# Side-chain replacements in a minibinder against a DUF6593 protein

The target is a DUF6593 domain-containing protein from a fungus classed as Agaricomycetes incertae sedis, and the sequence here may be just one domain of it.

Target sequence: MPQNESSKPPRQKLMLTTTSLRNVVLANKSDVIYYEVITPKWARDRTTISRLDPNTRQFDVIGEMKNDGDGKAEEVRLYGGAGVSAHRFLEGGLEPDTAGMKRAAFIGKDGKKYTWRANRRQLELVREDMSEDEPVAVYHREKRHAAMLRMSRHPYLEVDPAAMDTLDSLIVSFLLIERRRRDGRL

Starting binder, 68 residues: MTLEEGAKLVKSILSDESISYKTKRKAFDQIFDEILDDDDDDDDDDKNEILVYLYRLVSRYFANKRNQ

Computed backbone of the complex, before any changes:
């Protein structure tokens, strides 16, 4: 159907300052997208996720995680709402599928189901109504094969425009699924 | 480059009005890369908290320059 082939917004590359999931910045190159994840040393039972509004220059706390004594997330709260167990917010992950990938899913702000697919080498997000061959987010912890020459050592999260309306939930769910992956629960 | 060396350099560049914003951005990218190249543990909470602070300073600087 020929019609306005307006440029899609480009995919966003969110650089992480480190691989830390407790104290890290996720931001694109222009800093229009900017998230802070903070877990103070004096209050390790809570991780706060904040987004910088580029117009007001104020941080909005978009999410909070309550952590147990082992640092695992017990509860998630979005936008100051009611707390939900982390397992209910991001459901699944116990049994690998036929391709050996474990899956855990959340409902985005847009009401669509998003599923993280994970193994030890890959972490990708698929949207229920899109092809599994076209993930809407991919986490690159390090590009060791290429980084030895001239690449940034920053890990990054690549996000497709199709997921940008639920970016806050995407970031929070990423923190949950990557913690599970590192803990060997995935 | 150590985190302390990098922090001092970032603050120095931020205050130097003779450096263009494009050159500042390139310099900050390089400084952060060199801090990460220094043999540091990702689980070092002290380092990571300081890095969040430095990234915030840089991000706010460029947002403020857009508004001038």
């Amino acid at each position: 159907m020929p019609q306005n082939e307006s440029s899609k917004p480009p995919r966003q590359k969110l650089m992480l300052t480190t691989t830390s999931l407790r104290n890290v910045v996720l931001a694109n190159k222009s800093d229009v997208i900017y998230y802070e994840v903070i877990t103070p040393k004096w209050a390790r039972d809570r991780t706060t996720i904040s987004r910088l509004d580029p117009n007001t220059r104020q941080f909005d706390v978009i999410g909070e995680m309550k952590n147990d004594g082992d640092g695992k997330a017990e509860e998630v709260r979005l936008y100051g709402g009611a707390g939900v167990s982390a397992h209910r917010f991001l459901e699944g992950g116990l049994e690998p599928d036929t391709a050996g990938m474990k899956r855990a899913a959340f409902i985005g702000k847009d009401g669509k189901k998003y599923t993280w697919r994970a193994n030890r080498r890959q972490l990708e997000l698929v949207r229920e109504d899109m092809s599994e061959d076209e993930p809407v987010a991919v986490y690159h912890r390090e590009k060791r094969h290429a980084a030895m020459l001239r690449m940034s050592r920053h890990p990054y999260l690549e996000v497709d425009p199709a997921a940008m309306d639920t970016l806050d939930s995407l970031i929070v769910s990423f923190l949950l699924i990557e913690r599970r992956r590192r803990d060997g629960r995935l | 480059m150590t985190l302390e060396e990098g922090a001092k350099l970032v603050k120095s560049i931020l205050s130097d009005e003779s450096i263009s914003y494009k050159t500042k951005r390139k310099a900050f990218d390089q400084i952060f890369d060199e801090i990460l190249d220094d043999d540091d543990d990702d689980d070092d909470d002290d380092k990571n908290e300081i890095l969040v602070y430095l990234y915030r300073l840089v991000s706010r600087y460029f947002a403020n320059k857009r508004n001038q």

The target's site is a set of strands bordered by loops. The strands supply Asn23, Val24, Val25, Tyr34, Glu36, Leu52, Arg57 and Phe59, while the loops add polar residues such as Thr17, Arg22, Asp31 and Lys41.

The binder faces this site with its second and third helices and the aspartate-rich loop between them. Each design is made from the best one so far, the incumbent, and compared with it. All structures and binding changes are computed predictions, unconfirmed by measurement.

1. If Val52Ala is applied to the binder, binding is predicted to go down. In the incumbent, Val52 on the third helix rests against the target's Asn23, Val24, Val25 and Glu36. The alanine design cannot be placed reliably on the target, so its contacts are unknown, but a methyl group probably covers too little of the surface that branched valine fills. The starting binder remains the incumbent.

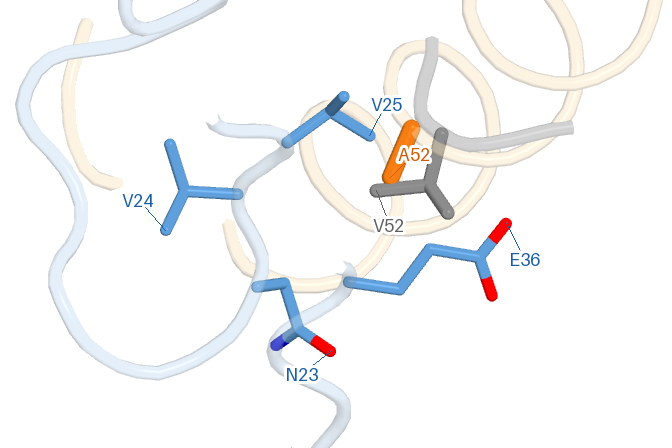
Val52Ala, with the old side chain in gray, the new one in orange, and the target's Asn23, Val24, Val25 and Glu36 in blue. In every panel, a dashed line is a polar contact in that particular model; only those that persist from model to model count as bonds in the text.

2. Under Val52Arg, Tyr55Trp and Arg60Trp, all on the third helix, the interface is expected to become weaker. Beforehand, Val52 sits on the strands, Tyr55 lies against the target's Thr17 and Val25, and Arg60 only grazes the target's Arg57. No dependable arrangement emerges for the new design. Forcing a long, charged arginine into valine's place is a plausible cause, although either bulky tryptophan could contribute. None of these replacements is kept.

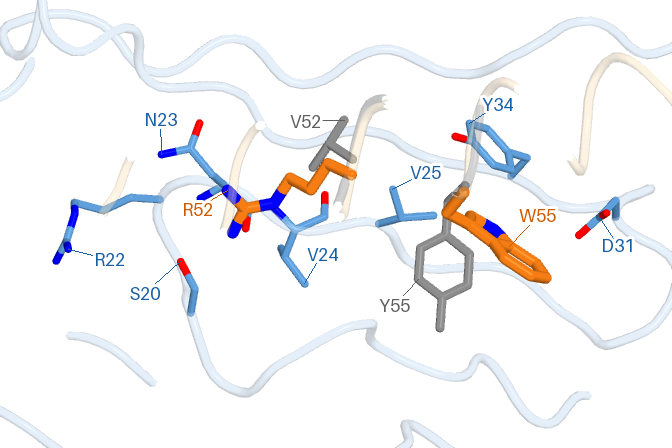
Tyr55Trp and Val52Arg, laid onto the incumbent's pose, near the target's Asn23, Val24, Val25 and Tyr34.

3. If the binder takes on Glu49Arg, its modelled engagement with the target is enhanced. Glu49, early in the third helix, touches the target's Asn23. Arginine keeps that contact, lies along the target's Lys41 and donates a hydrogen bond to the backbone of its Thr39. Greater reach and a donor group that glutamate lacks seem to outweigh the loss of a backbone hydrogen bond between binder Asp43 and target Arg22. This design becomes the incumbent.

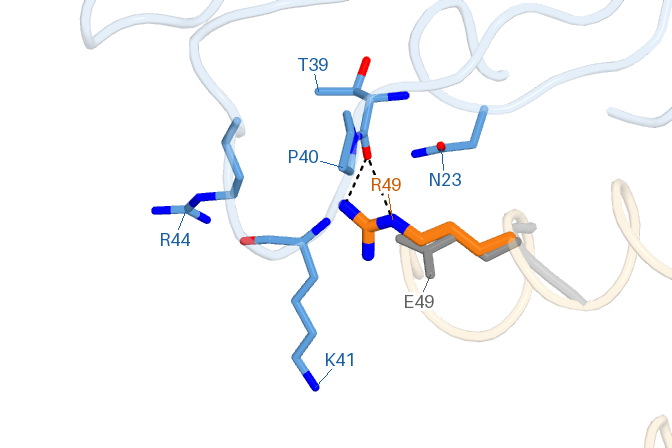
Glu49Arg beside the target's Asn23, Thr39, Pro40, Lys41 and Arg44.

4. Asn67Arg leaves predicted binding essentially unchanged. At the far end of the third helix, both side chains lean on the target's Arg57, so the added length and positive charge find no new partner. Elsewhere, binder Arg25 loses its salt bridge to target Asp31 without an evident net cost. The incumbent keeps Asn67.

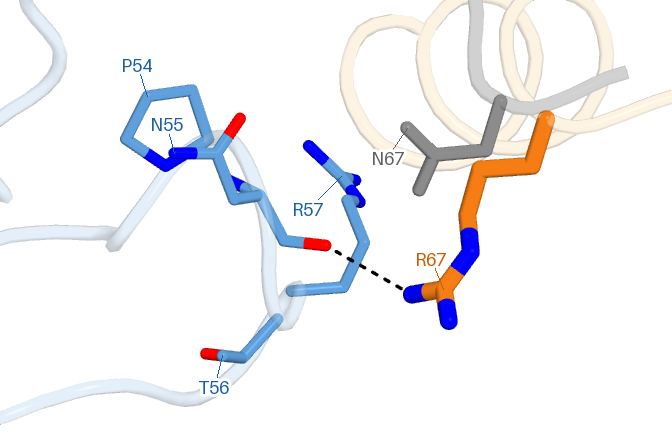
Asn67Arg with the target's Pro54, Asn55, Thr56 and Arg57.

5. Binding under Asn64Val is predicted to be preserved. Asn64, on the third helix, touches and hydrogen-bonds to the target's Arg57, whereas valine has no polar side-chain group and hardly reaches it. Binder Arg49 also ends up near the like charge of target Arg44. The hydrogen bond apparently adds little, perhaps because water can substitute for it. The replacement is not adopted.

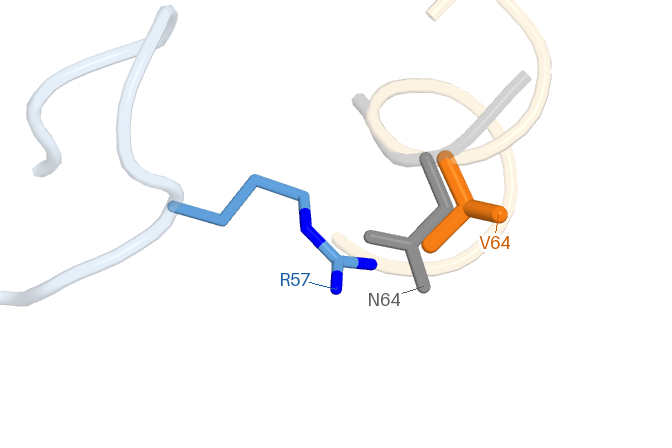
Asn64Val next to the target's Arg57.

6. If Arg60Leu is applied, computed binding goes up. Arg60, on the third helix, has no stable partner in the incumbent, while leucine settles against the target's Leu52. Pairing nonpolar side chains shields both from water, which probably explains the gain, and removing a positive charge near target Arg57 may help too. Binder Arg49 again sits close to target Arg44. Leu60 is carried forward.

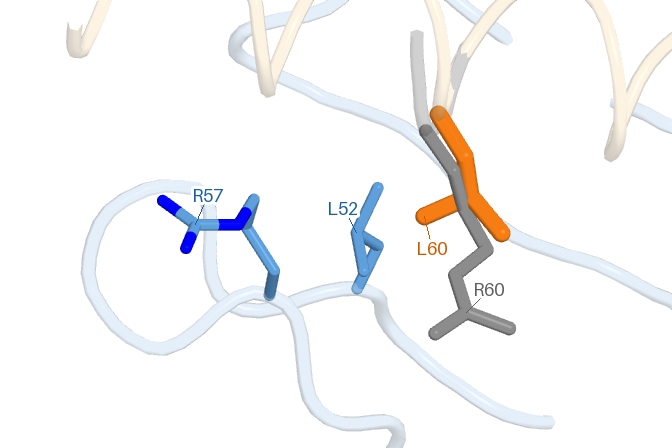
Arg60Leu with the target's Leu52 and Arg57.

7. Under Arg56Glu, the interface is predicted to become far weaker. Arg56, midway along the third helix, forms a salt bridge with target Glu36, lies against target Phe59 and shares a backbone hydrogen bond with target Tyr34. The glutamate design has no trustworthy placement. The likely reason is that charge reversal turns attraction to Glu36 into repulsion, while the shorter side chain offers less to Phe59. Arg56 stays.

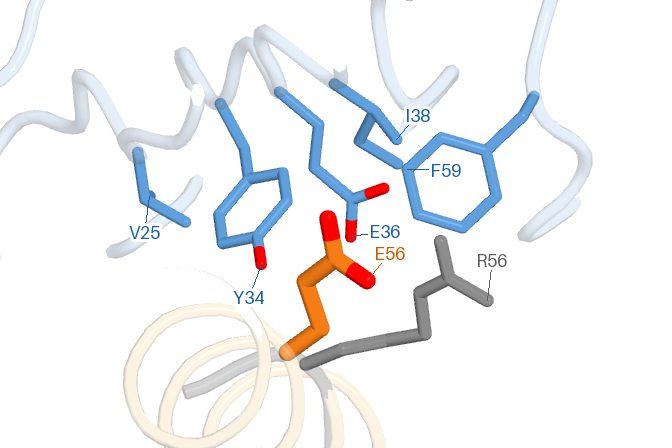
Arg56Glu, superimposed on the incumbent's pose, among the target's Val25, Tyr34, Glu36, Ile38 and Phe59.

8. If the binder takes on Asp41Asn, its engagement is expected to be preserved. Asp41, in the loop, merely brushes the target's Arg144, and the neutral asparagine makes no lasting contact, suggesting that this charge matters little. Elsewhere, binder Leu51 gains contact with target Thr17 as binder Asn48 loses contact with target Asn23. The incumbent stands.

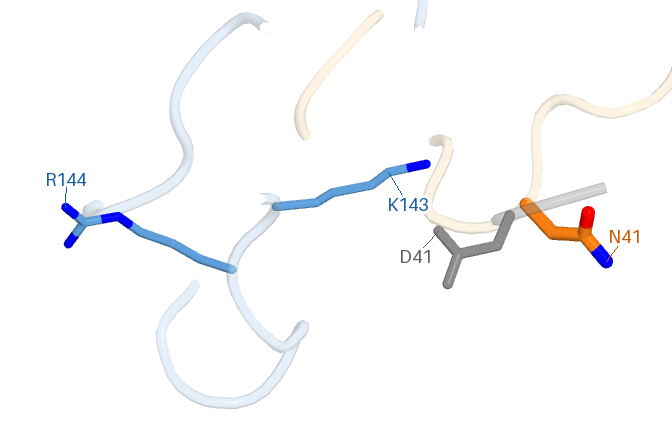
Asp41Asn near the target's Lys143 and Arg144.

9. Leu36Asn and Ala63Ile together strengthen predicted binding. On the second helix, position 36 trades packing against target His154 for a hydrogen bond to the backbone of target Arg153. On the third, Ala63 touches only the target's Arg57, whereas isoleucine also reaches its Asp31, Leu52 and Pro54. Extending the nonpolar patch beside binder Leu60 is an appealing explanation, but neither replacement is tested alone. Both enter the incumbent.

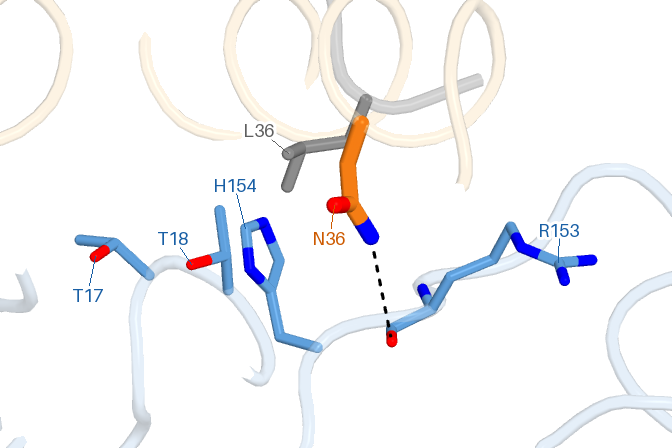
Leu36Asn with the target's Thr17, Thr18, Arg153 and His154.

10. Modelled binding under Asp45Ser, Asp46Gln and Asn67Met is impaired. At the start of the third helix, Asp45 and Asp46 form salt bridges with the target's Arg22 and Lys41, respectively. Serine loses touch and glutamine only skims Lys41. At the other end, methionine turns glancing contacts into packing against target Asn55 and Arg57. Binder Asp44 gains a salt bridge to target Arg44, but binder Asp37 and Asp42 lose bonds to target Arg153 and Thr19. Removing acids that face a basic patch probably costs more than the new contacts return, though the effects cannot be separated. The design is set aside.

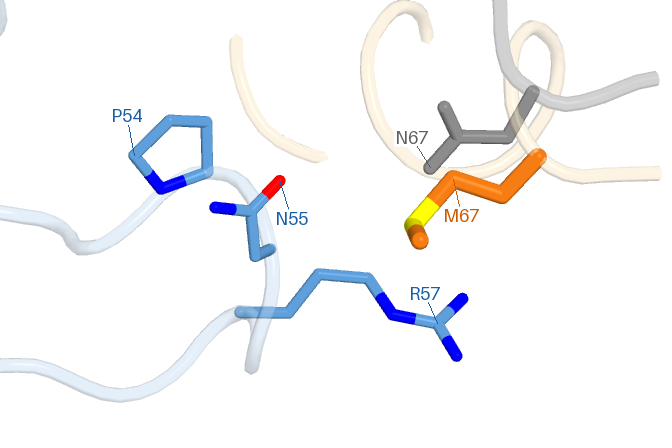
Asn67Met beside the target's Pro54, Asn55 and Arg57.

11. If Asn48Leu is applied, binding is predicted to fall sharply. Asn48, on the third helix, nestles against the target's Ser20 and Asn23. With leucine, no reliable complex is found. The side chains are broadly similar in shape, so the inference is that this polar corner suits a compact amide better than a somewhat bulkier hydrocarbon. Asn48 is retained.

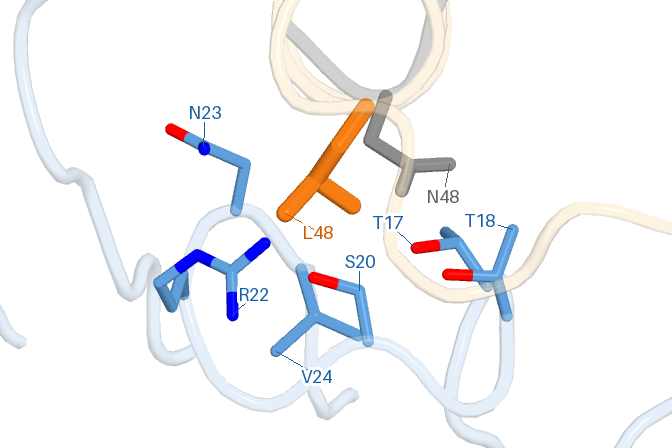
Asn48Leu, overlaid on the incumbent's pose, near the target's Thr17, Thr18, Ser20 and Asn23.

12. Under Arg25Leu and Asp42Tyr, the computed interface becomes weaker. On the second helix, leucine gives up Arg25's salt bridge to target Asp31 and finds no substitute. In the loop, tyrosine still touches target Thr19 but loses Asp42's hydrogen bond to it and its salt bridge to target Arg141. Binder Asn36 and Asp37 also lose bonds to target Arg153, with Asp37 switching to target Arg150. The combined polar losses may be responsible, since the Arg25 bridge disappears in design 4 without evident harm. Neither replacement is kept.

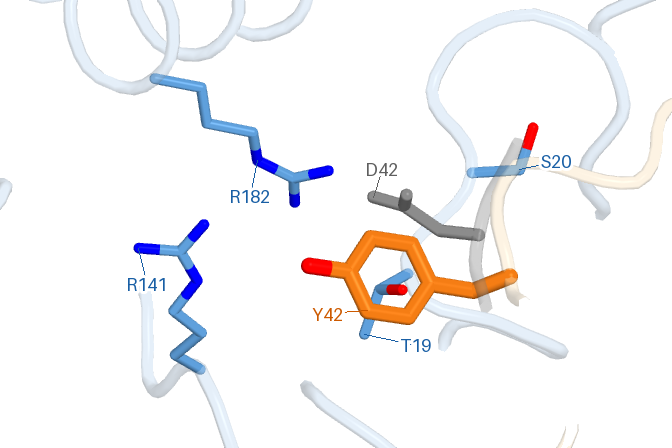
Asp42Tyr with the target's Thr19, Ser20, Arg141 and Arg182.

13. If the binder takes on Asp42Ile, Tyr55His and Asn64Asp, its predicted engagement is enhanced. In the loop, isoleucine lets go of target Thr19 and Arg141. On the third helix, the smaller His55 keeps target Thr17 but leaves target Met15 and Val25, while Asp64 turns a hydrogen bond with target Arg57 into a salt bridge. Binder Asn48 and Ser59 gain packing against target Thr18 and Asp31, respectively, as binder Asn36 and Asp37 lose contacts with target Arg153. The new charge pair may offer what neither asparagine nor valine does at position 64, but such mixed changes do not fully explain the gain. All three replacements are carried forward.

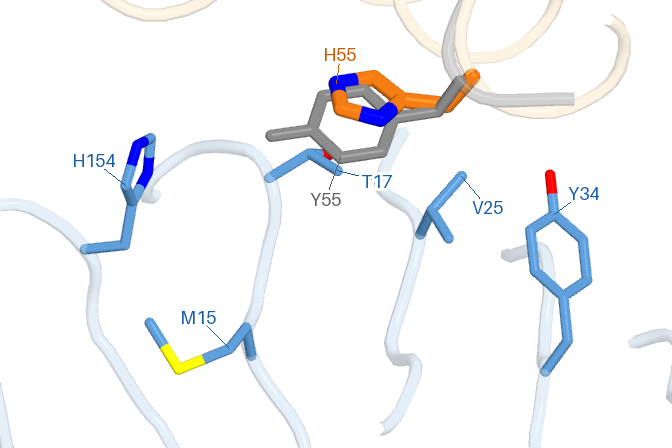
Tyr55His among the target's Met15, Thr17, Val25, Tyr34 and His154.

14. Leu60Val weakens modelled binding. Leu60 reaches from the third helix to the target's Leu52, while the shorter valine makes no consistent contact. Taken with the earlier arginine, this suggests that the position needs both nonpolar character and enough length. Valine's lower preference for helices may add to the cost. Leu60 stays.

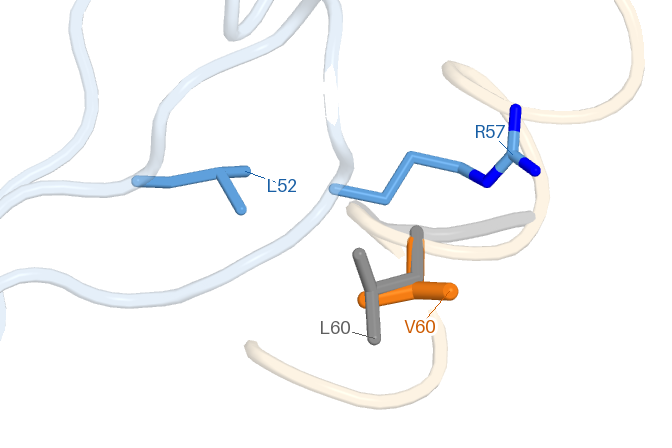
Leu60Val beside the target's Leu52 and Arg57.

15. Binding under Asp33Asn and Ser59Ile is expected to be preserved. On the second helix, Asn33 maintains aspartate's hydrogen bond to target His154. On the third, isoleucine loses Ser59's hydrogen bond to target Asp31, still touches Asp31 and target Tyr34, and reaches target Leu52. Binder Leu60 loses its own contact with that leucine, while binder His55 gains target Val25. Gains and losses plausibly cancel, and the incumbent is unchanged.

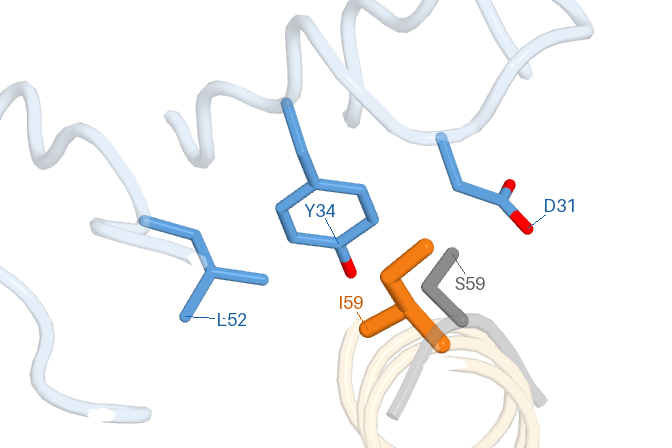
Ser59Ile with the target's Asp31, Tyr34 and Leu52.

The best overall is design 13, which has a confidently modelled interface and is predicted to bind far better than the starting binder. It carries Leu36Asn, Asp42Ile, Glu49Arg, Tyr55His, Arg60Leu, Ala63Ile and Asn64Asp.

Final sequence: MTLEEGAKLVKSILSDESISYKTKRKAFDQIFDEINDDDDDIDDDDKNRILVYLHRLVSLYFIDKRNQ

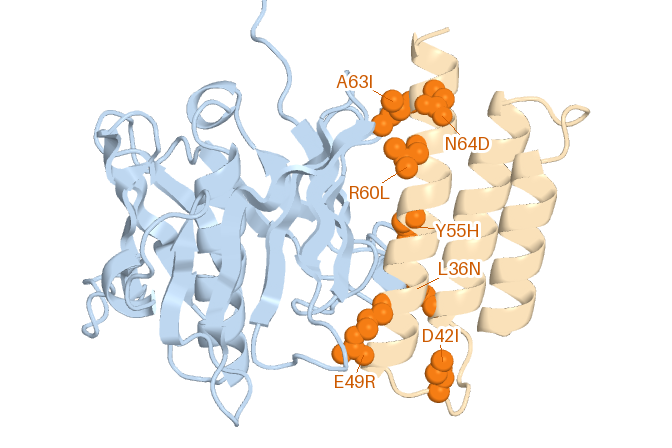
The whole final complex, with the target in pale blue, the binder in pale orange, and side chains that differ from the start as orange spheres.

The predictions favor an interface carried mainly by the binder's third helix. At its core they favor a compact polar Asn48 against target Ser20 and Asn23, a branched nonpolar Val52 over target Val24 and Val25, and a positive Arg56 paired with target Glu36. They also favor a long hydrogen-bond donor, Arg49, reaching the backbone of target Thr39, and a nonpolar Leu60 long enough to meet target Leu52.

Other preferences rest only on combined replacements and are less certain. These include Ile63 against target Leu52 and Pro54, Asp64 facing target Arg57, His55 on target Thr17, and acids at binder positions 45 and 46 near target Arg22 and Lys41. The second helix adds polar support, with Arg25, Asp33 and Asn36 meeting the target's Asp31, His154 and Thr17 backbone in the final model. Binder positions 41 and 67 appear more tolerant.

Above all, the predictions argue against reversing the charge at binder position 56 or putting a nonpolar leucine at 48. They also disfavor shortening the side chains at 52 and 60 and, more tentatively, crowding the middle of the third helix with large residues or stripping the acids from its start.